User: An arginine on a strand of the target, a Mycobacterium serine/threonine protein kinase, lies among hydrophobic side chains where a helical minibinder is modelled to sit.

The target sequence: MLVVAASAAAAIAAPPAAGADPVVDLMGRLPPGYSESSCHSLDGPLADPGAIAMVECLANSLPGGPTGARYTLFRDTGTLENLFKAIHSHHFKAAACPGSGSTPASWTRPDGKPGGSIACGEVEGDIAAVMWTNDSGPLFALAQGGSETNNLPGPGVDGLWQWWSSSVLPV

The starting binder: SARKLLIALLEEGEKHPEKLSKQFRKYLAEVRKKLDENPDSVTDEERRAVIWIFTAPEIFDGGFPYSEIRRRVA

Modelled complex:
């Protein structure tokens, strides 16, 4: 079984610089492939316990890129893990990601240290999705693609996985 | 149909604008205007964005009943 590894991810584990807004910090952590007009911060109270910033994005321009995604920065990994588990249990029809034997699966940084968790599958309406955590941040993300049953053009699960593997988790 | 779902989602957002960010309210209004003027002018990209606008709140905070709306029009 092939274990997915990330290169250079450890360089962004440092806490935000003094005076940094959590939204600015989160914007700097987004994957490549977004323009300034693609993404916006959510203003007002955040519903998730422990969330300190949230950014929503429309289409990512890279191959396999999601059609919509939400990125959430958390105060700590405990509340982030609770959210991941809740979504996995209640909103996510999970399947093992390509190259993985389990769902959710662990992913590792290039240095071999744990990176977080990842799940592939579908959200409500048979819409392809990938969601993951990064213990550096800590950050939660959910990204969605297309749906053949809704005639919604966009990447399927395999396309989102290839995008994640090549553009989110440096290989 | 895809158009039926789009109309139903737009109607839901119009009934409950307080559940949407300012940016999303503006986006939905622009899509509604395009739909009213010429339904064929609404692009696939716009349709995907409207679907995202309603699925994200259901997943994360239970704000909109996307799954109920989809079932009603399917």
């Amino acid at each position: 079984m092939l274990v997915v590894a990330a290169s250079a991810a450890a360089a962004i584990a440092a806490p935000p610089a003094a005076g940094a807004d959590p939204v600015v910090d989160l914007m700097g952590r987004l994957p490549p492939g977004y323009s300034e007009s693609s993404c916006h911060s959510l203003d007002g109270p955040l519903a998730d316990p422990g969330a300190i910033a949230m950014v929503e994005c429309l289409a990512n321009s890279l191959p396999g890129g999601p059609t919509g995604a939400r990125y959430t920065l958390f105060r700590d990994t405990g509340t982030l893990e609770n959210l991941f588990k809740a979504i996995h249990s209640h909103h996510f029809k999970a399947a093992a990601c390509p190259g993985s034997g389990s769902t959710p699966a662990s992913w590792t940084r290039p240095d071999g240290k744990p990176g977080g968790s990842i799940a592939c599958g579908e959200v409500e309406g048979d819409i392809a999705a990938v969601m993951w955590t990064n213990d550096s941040g800590p950050l939660f993300a959910l990204a969605q693609g297309g749906s053949e049953t809704n005639n919604l053009p966009g990447p399927g699960v395999d396309g989102l996985w290839q995008w994640w593997s090549s553009s989110v988790l440096p290989v | 149909s895809a158009r039926k779902l789009l109309i139903a989602l737009l109607e839901e957002g119009e009934k409950h604008p307080e559940k949407l960010s300012k940016q999303f309210r503006k986006y939905l209004a622009e899509v509604r205007k395009k739909l009213d003027e010429n339904p064929d002018s609404v692009t696939d990209e716009e349709r995907r964005a409207v679907i995202w606008i309603f699925t994200a709140p259901e997943i994360f905070d239970g704000g909109f009943p996307y799954s109920e709306i989809r079932r009603r029009v399917a």

How do they meet?

Reply: Mainly through the binder's third helix, whose Trp52 and Phe60 both touch that arginine, target Arg70. All structures and outcomes here are computed predictions, not measurements.

User: Would Phe60→Met + Arg70→His make the binder better?

Reply: Probably not; it looks worse, with no reliable placement. Binder Phe60 starts against target Arg70, Ile87, Phe140 and Leu142, while the binder's own Arg70 hydrogen-bonds to target Asn150. Either change could be responsible.

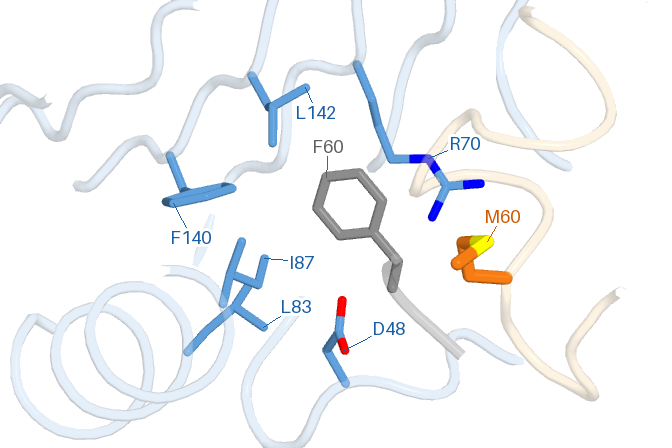
Phe60→Met overlaid on the parent's pose near target Arg70, Ile87 and Phe140, with the old side chain gray, the new orange and target residues blue. In every panel, a dashed line is a polar contact in that particular model; the text follows the consensus of the predictions, so the two can differ.

User: Give me a call on Tyr27→Glu + Glu45→Met: keep, cut, or indifferent?

Reply: Cut; predicted binding worsens and the pose becomes uncertain. In the parent, Tyr27 only grazes target Leu58 and Glu45 has no consistent partner, so the contacts explain little.

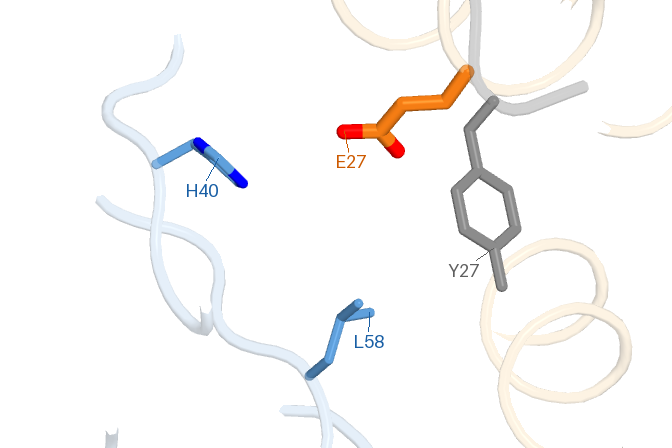
Tyr27→Glu beside target His40 and Leu58.

User: Would Arg47→Ser + Thr55→Gly disrupt binding to the target?

Reply: Yes, binding is predicted to suffer, and no dependable pose emerges. Binder Arg47 skims the target's Asn151–Pro153 loop, and Thr55 hydrogen-bonds to target Gln144. Glycine cannot make that side-chain bond and may loosen the helix, though neither swap is tested alone.

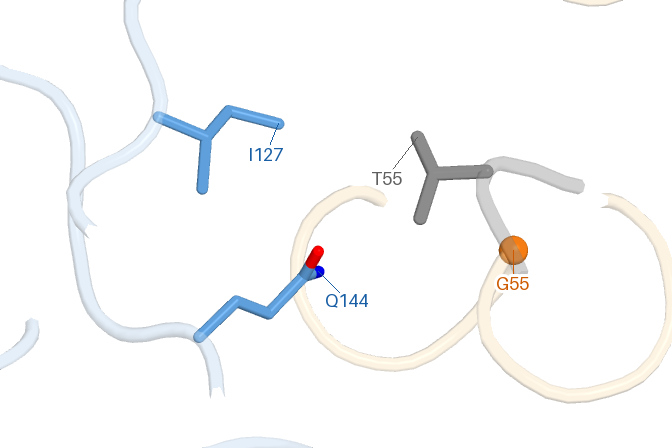
Thr55→Gly overlaid on the parent's pose, with target Ile127 and Gln144.

User: Would Asp44→Leu + Arg70→Ala improve the binder?

Reply: Probably not; it looks unchanged. The two binder positions let go of target Pro153 and Asn150, respectively. Meanwhile, binder Thr55 reaches target Ile127 and binder Ser67 bonds to the backbone of target Gly125. The lost contacts seem replaceable.

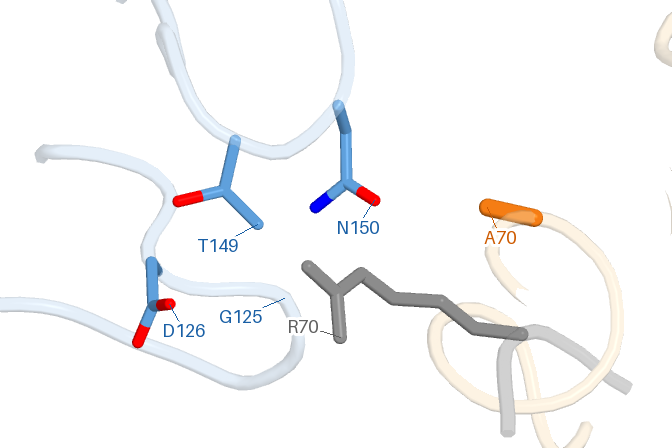
Binder Arg70→Ala near target Asp126 and Asn150.

User: Keep, cut, or indifferent on Gln23→Met + Tyr66→Arg?

Reply: Cut; modelled binding weakens, leaving no trustworthy pose. The parent rests Gln23 against target His40 and Tyr66 against target Glu124. Arginine might seem to suit that glutamate, but this pair shows no benefit.

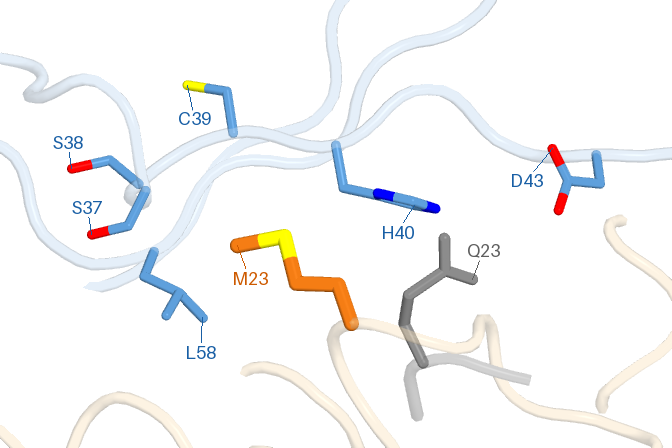
Gln23→Met near target His40 and Asp43.

User: Would Phe60→Ile alone disrupt binding?

Reply: No, predicted binding looks undisturbed. Isoleucine leaves the ring's hydrophobic patch and merely brushes target Ala47. The binder shifts, bringing its Pro57 onto target Ile87 and its Phe24 from target His40 to Leu42. These new contacts may compensate, but the parent stays.

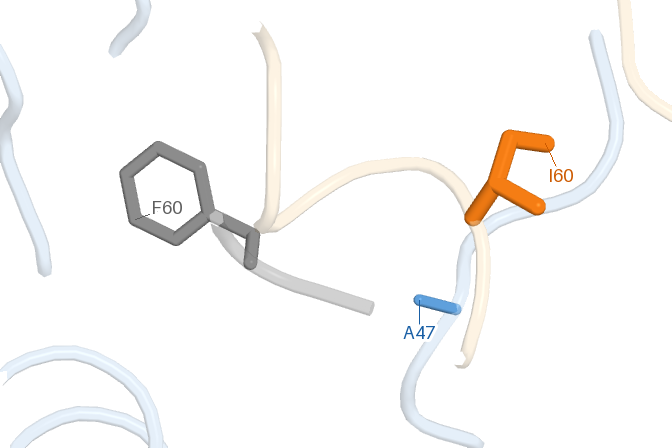
Phe60→Ile by target Ala47, with the old binder overlaid on the new pose.

User: Would Trp52→Phe + Arg70→Lys make the binder better?

Reply: Probably, yes, and this design becomes the parent. Like tryptophan, Phe52 lies across target Gly68, Ala69, Arg70 and Gln144, but it trades Leu142 for Glu56. Binder Lys70 touches target Asn150 without the hydrogen bond. The pose shifts, setting binder Ala56 against target Arg70 and binder Pro57 against target His91. A smaller ring may sit more easily on these strands, though the swaps share the credit.

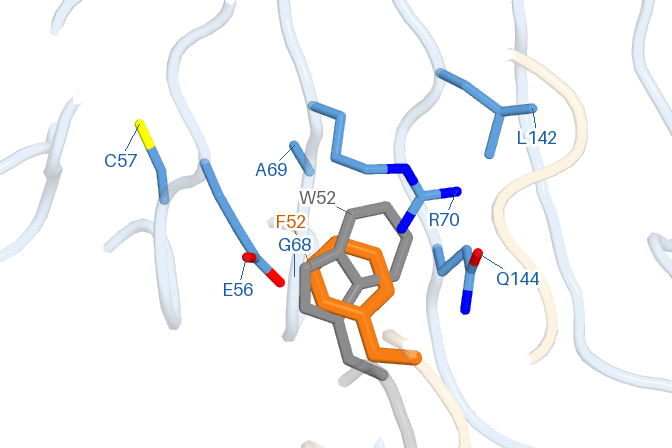
Trp52→Phe over target Glu56, Gly68, Ala69, Arg70 and Gln144.

User: What is your call on Pro57→Met + Glu58→Asn?

Reply: Indifferent; predicted binding is flat, so the parent stays. Binder position 57 gives up target Ile87, His91 and Leu142. Position 58 exchanges a salt bridge with target Arg70 for a hydrogen bond to target Glu124. As the binder moves, it gains contacts with target Leu58 and Pro153, perhaps offsetting the losses.

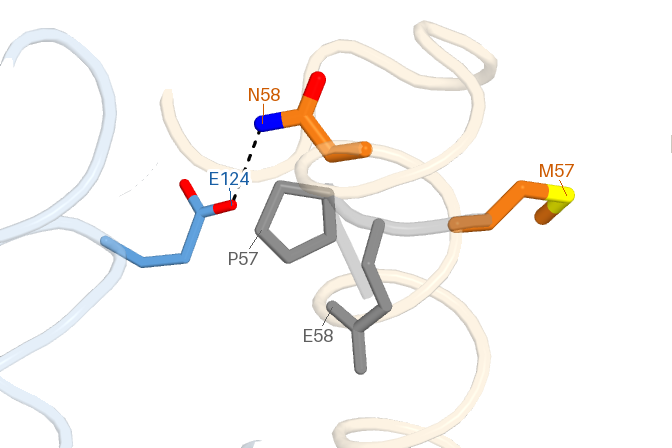
Pro57→Met + Glu58→Asn with target Glu124, the old binder overlaid on the new pose.

User: Would Phe52→Tyr + Ala56→Leu disrupt binding?

Reply: Yes, it is expected to, and the binder finds no convincing position. The parent holds Phe52 against the target's strands and Ala56 against target Arg70. An added hydroxyl and a bulkier neighbor could crowd that surface.

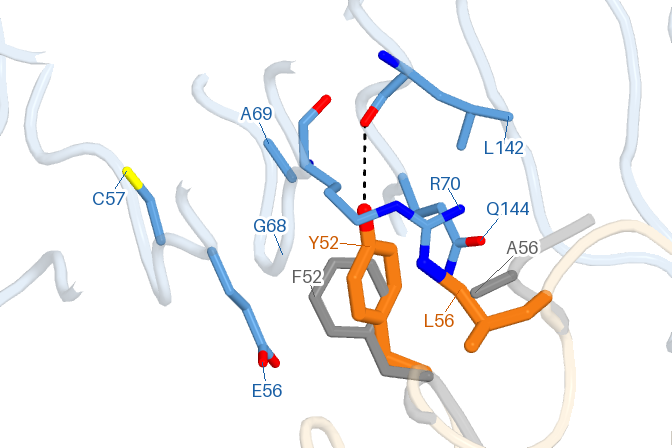
Phe52→Tyr + Ala56→Leu near target Glu56, Arg70 and Gln144.

User: Would Leu5→Tyr + Ser67→Ala make a better binder?

Reply: Probably not; it looks worse, and its placement is unresolved. Binder Leu5 hardly reaches target Asn150, whereas Ser67 hydrogen-bonds to target Glu124 through both backbone and side chain. Losing the hydroxyl may matter, but so may the larger residue in the first helix.

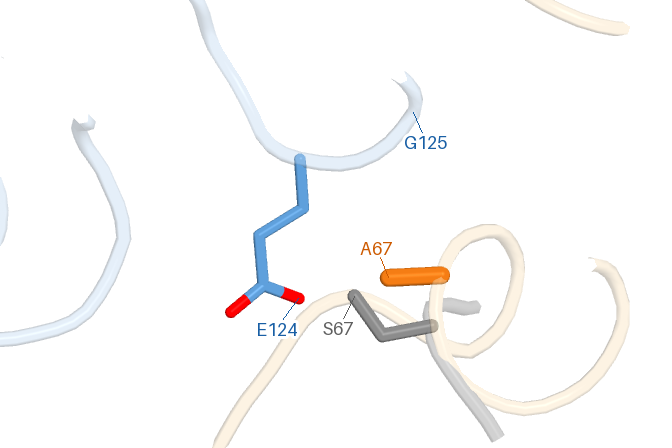
Ser67→Ala beside target Glu124 and Gly125.

User: Keep, cut, or indifferent on Ser21→Thr + Ala56→Leu?

Reply: Cut; computed binding worsens, without a credible pose. Binder Ser21 only skirts target Asp43, Gly44 and Pro45. Leucine beside target Arg70 appears in a second weaker design, which raises suspicion without isolating it.

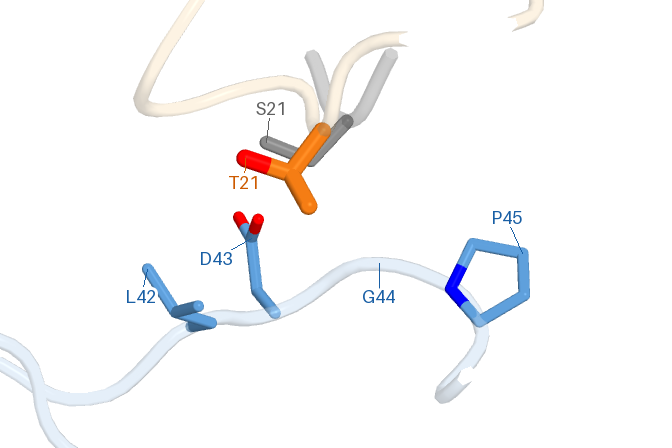
Ser21→Thr near target Asp43, Gly44 and Pro45.

User: Would Phe24→Gln + Pro57→His disrupt binding?

Reply: No, it greatly enhances predicted binding, giving a new parent. Binder Gln24 keeps the ring's contact with target Leu42 and hydrogen-bonds to target Glu56, a carboxylate that plausibly prefers an amide. Binder His57 leaves proline's partners and just grazes target Arg70; removing proline may also relax the helix. The shifted binder picks up target Leu58 and Pro153, while its Glu58 loses the salt bridge. Neither swap can take sole credit.

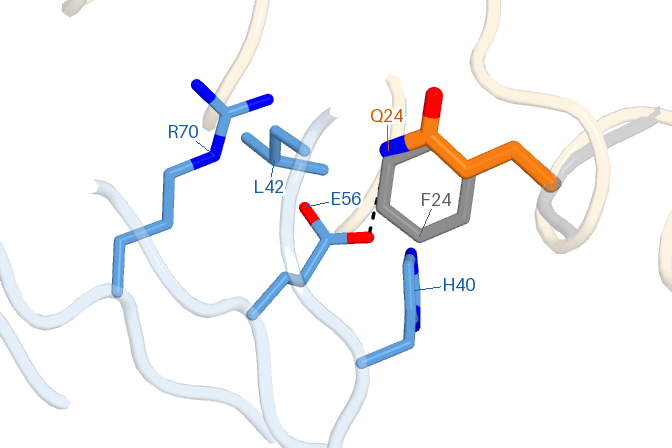
Phe24→Gln near target Leu42 and Glu56, with the old binder overlaid on the new pose.

User: Would Ala49→Leu + Ala56→Leu make the binder better?

Reply: Probably not; it looks worse. Binder Ala49 sits against target Leu58, which Leu49 scarcely touches. Binder Leu56 makes fuller contact with target Glu56 and Arg70 than alanine does, yet the design falls behind. Small residues may let this helix settle better.

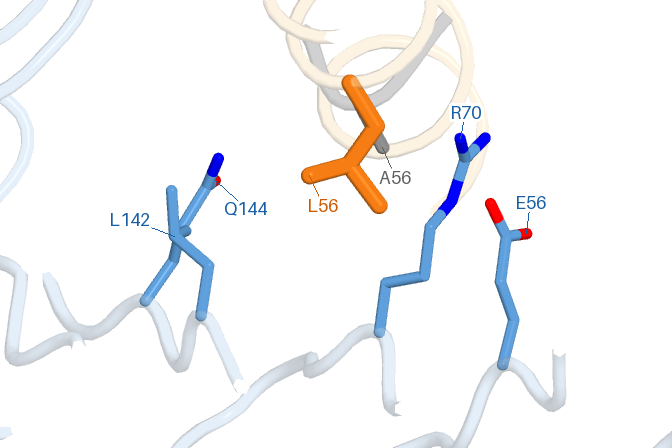
Ala56→Leu beside target Glu56 and Arg70.

User: Your call on Glu58→Arg + Phe60→Trp?

Reply: Cut; predicted binding declines. Binder Glu58 sits near the like-charged target Glu124, but arginine meets another like charge, target Arg70. Binder Trp60 abandons the hydrophobic patch for target Ala47, Asp48 and Pro49, and the pose shifts. Since isoleucine leaves that patch without apparent cost in an earlier parent, repulsion or tryptophan's bulk may matter more.

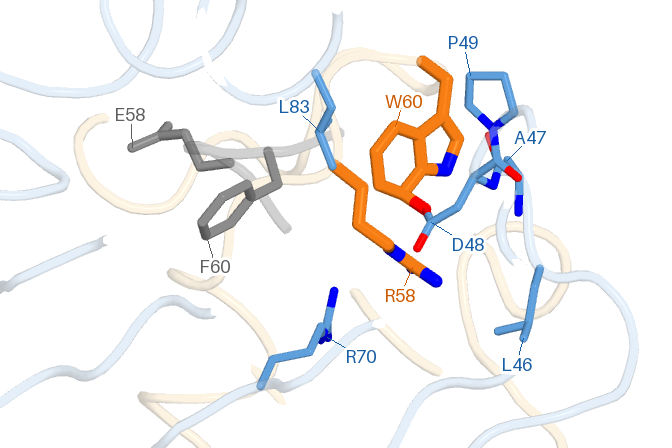
Glu58→Arg + Phe60→Trp near target Ala47, Asp48, Pro49 and Arg70, with the old binder overlaid on the new pose.

User: Would Arg48→Glu disrupt binding to the target?

Reply: No, predicted binding improves greatly, and this lone swap is kept. Binder Arg48 touches target Thr67 and Leu152 and bonds to the backbone of Pro153. Glutamate lies against the same residues while hydrogen-bonding to target Thr67 and the backbones of Gly146 and Gly154. A hydroxyl and backbone amides can donate hydrogen bonds, which probably explains why a carboxylate suits this spot.

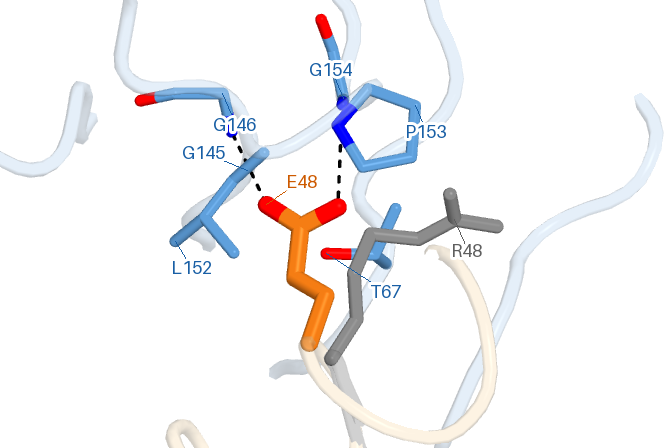
Arg48→Glu among target Thr67, Gly146, Leu152, Pro153 and Gly154.

User: Which design comes out best?

Reply: That last one, carrying Phe24→Gln + Arg48→Glu + Trp52→Phe + Pro57→His + Arg70→Lys. It is predicted to bind far better than the start, with a confidently modelled interface.

Its sequence: SARKLLIALLEEGEKHPEKLSKQQRKYLAEVRKKLDENPDSVTDEEREAVIFIFTAHEIFDGGFPYSEIKRRVA

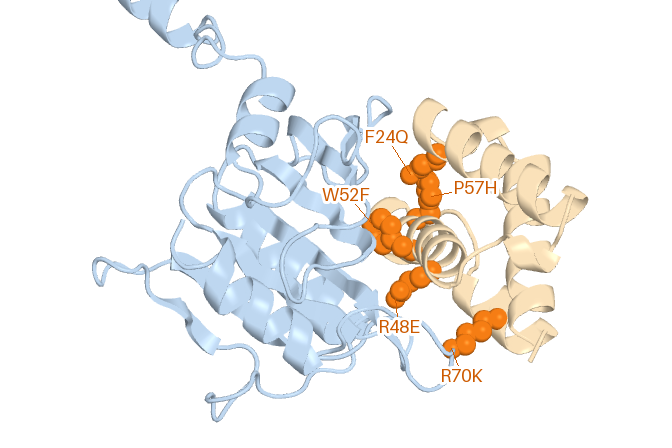
The final complex, with the target pale blue, the binder pale orange and side chains that differ from the start as orange spheres.

User: What does this target want from a binder?

Reply: Most clearly, the predictions favor glutamate at binder position 48, accepting hydrogen bonds around target Thr67, Gly146 and Gly154. With evidence only from paired swaps, they also favor phenylalanine at 52 across the strands, glutamine at 24 facing target Glu56, histidine over proline at 57, and threonine at 55 bonding to target Gln144.

Hydrophobic residues complete the modelled interface: binder Ile51 meets target Leu152, and binder Ile59 and Phe60 cover the patch around target Ile87, although an earlier parent tolerates isoleucine at 60. Binder Asp61 and Lys70 form salt bridges with target Arg70 and Asp126, respectively.

The predictions lean against leucine in place of the binder's alanines at 49 and especially 56, and against arginine at 58 combined with tryptophan at 60. Around target Arg70, they favor modest bulk and no added positive charge.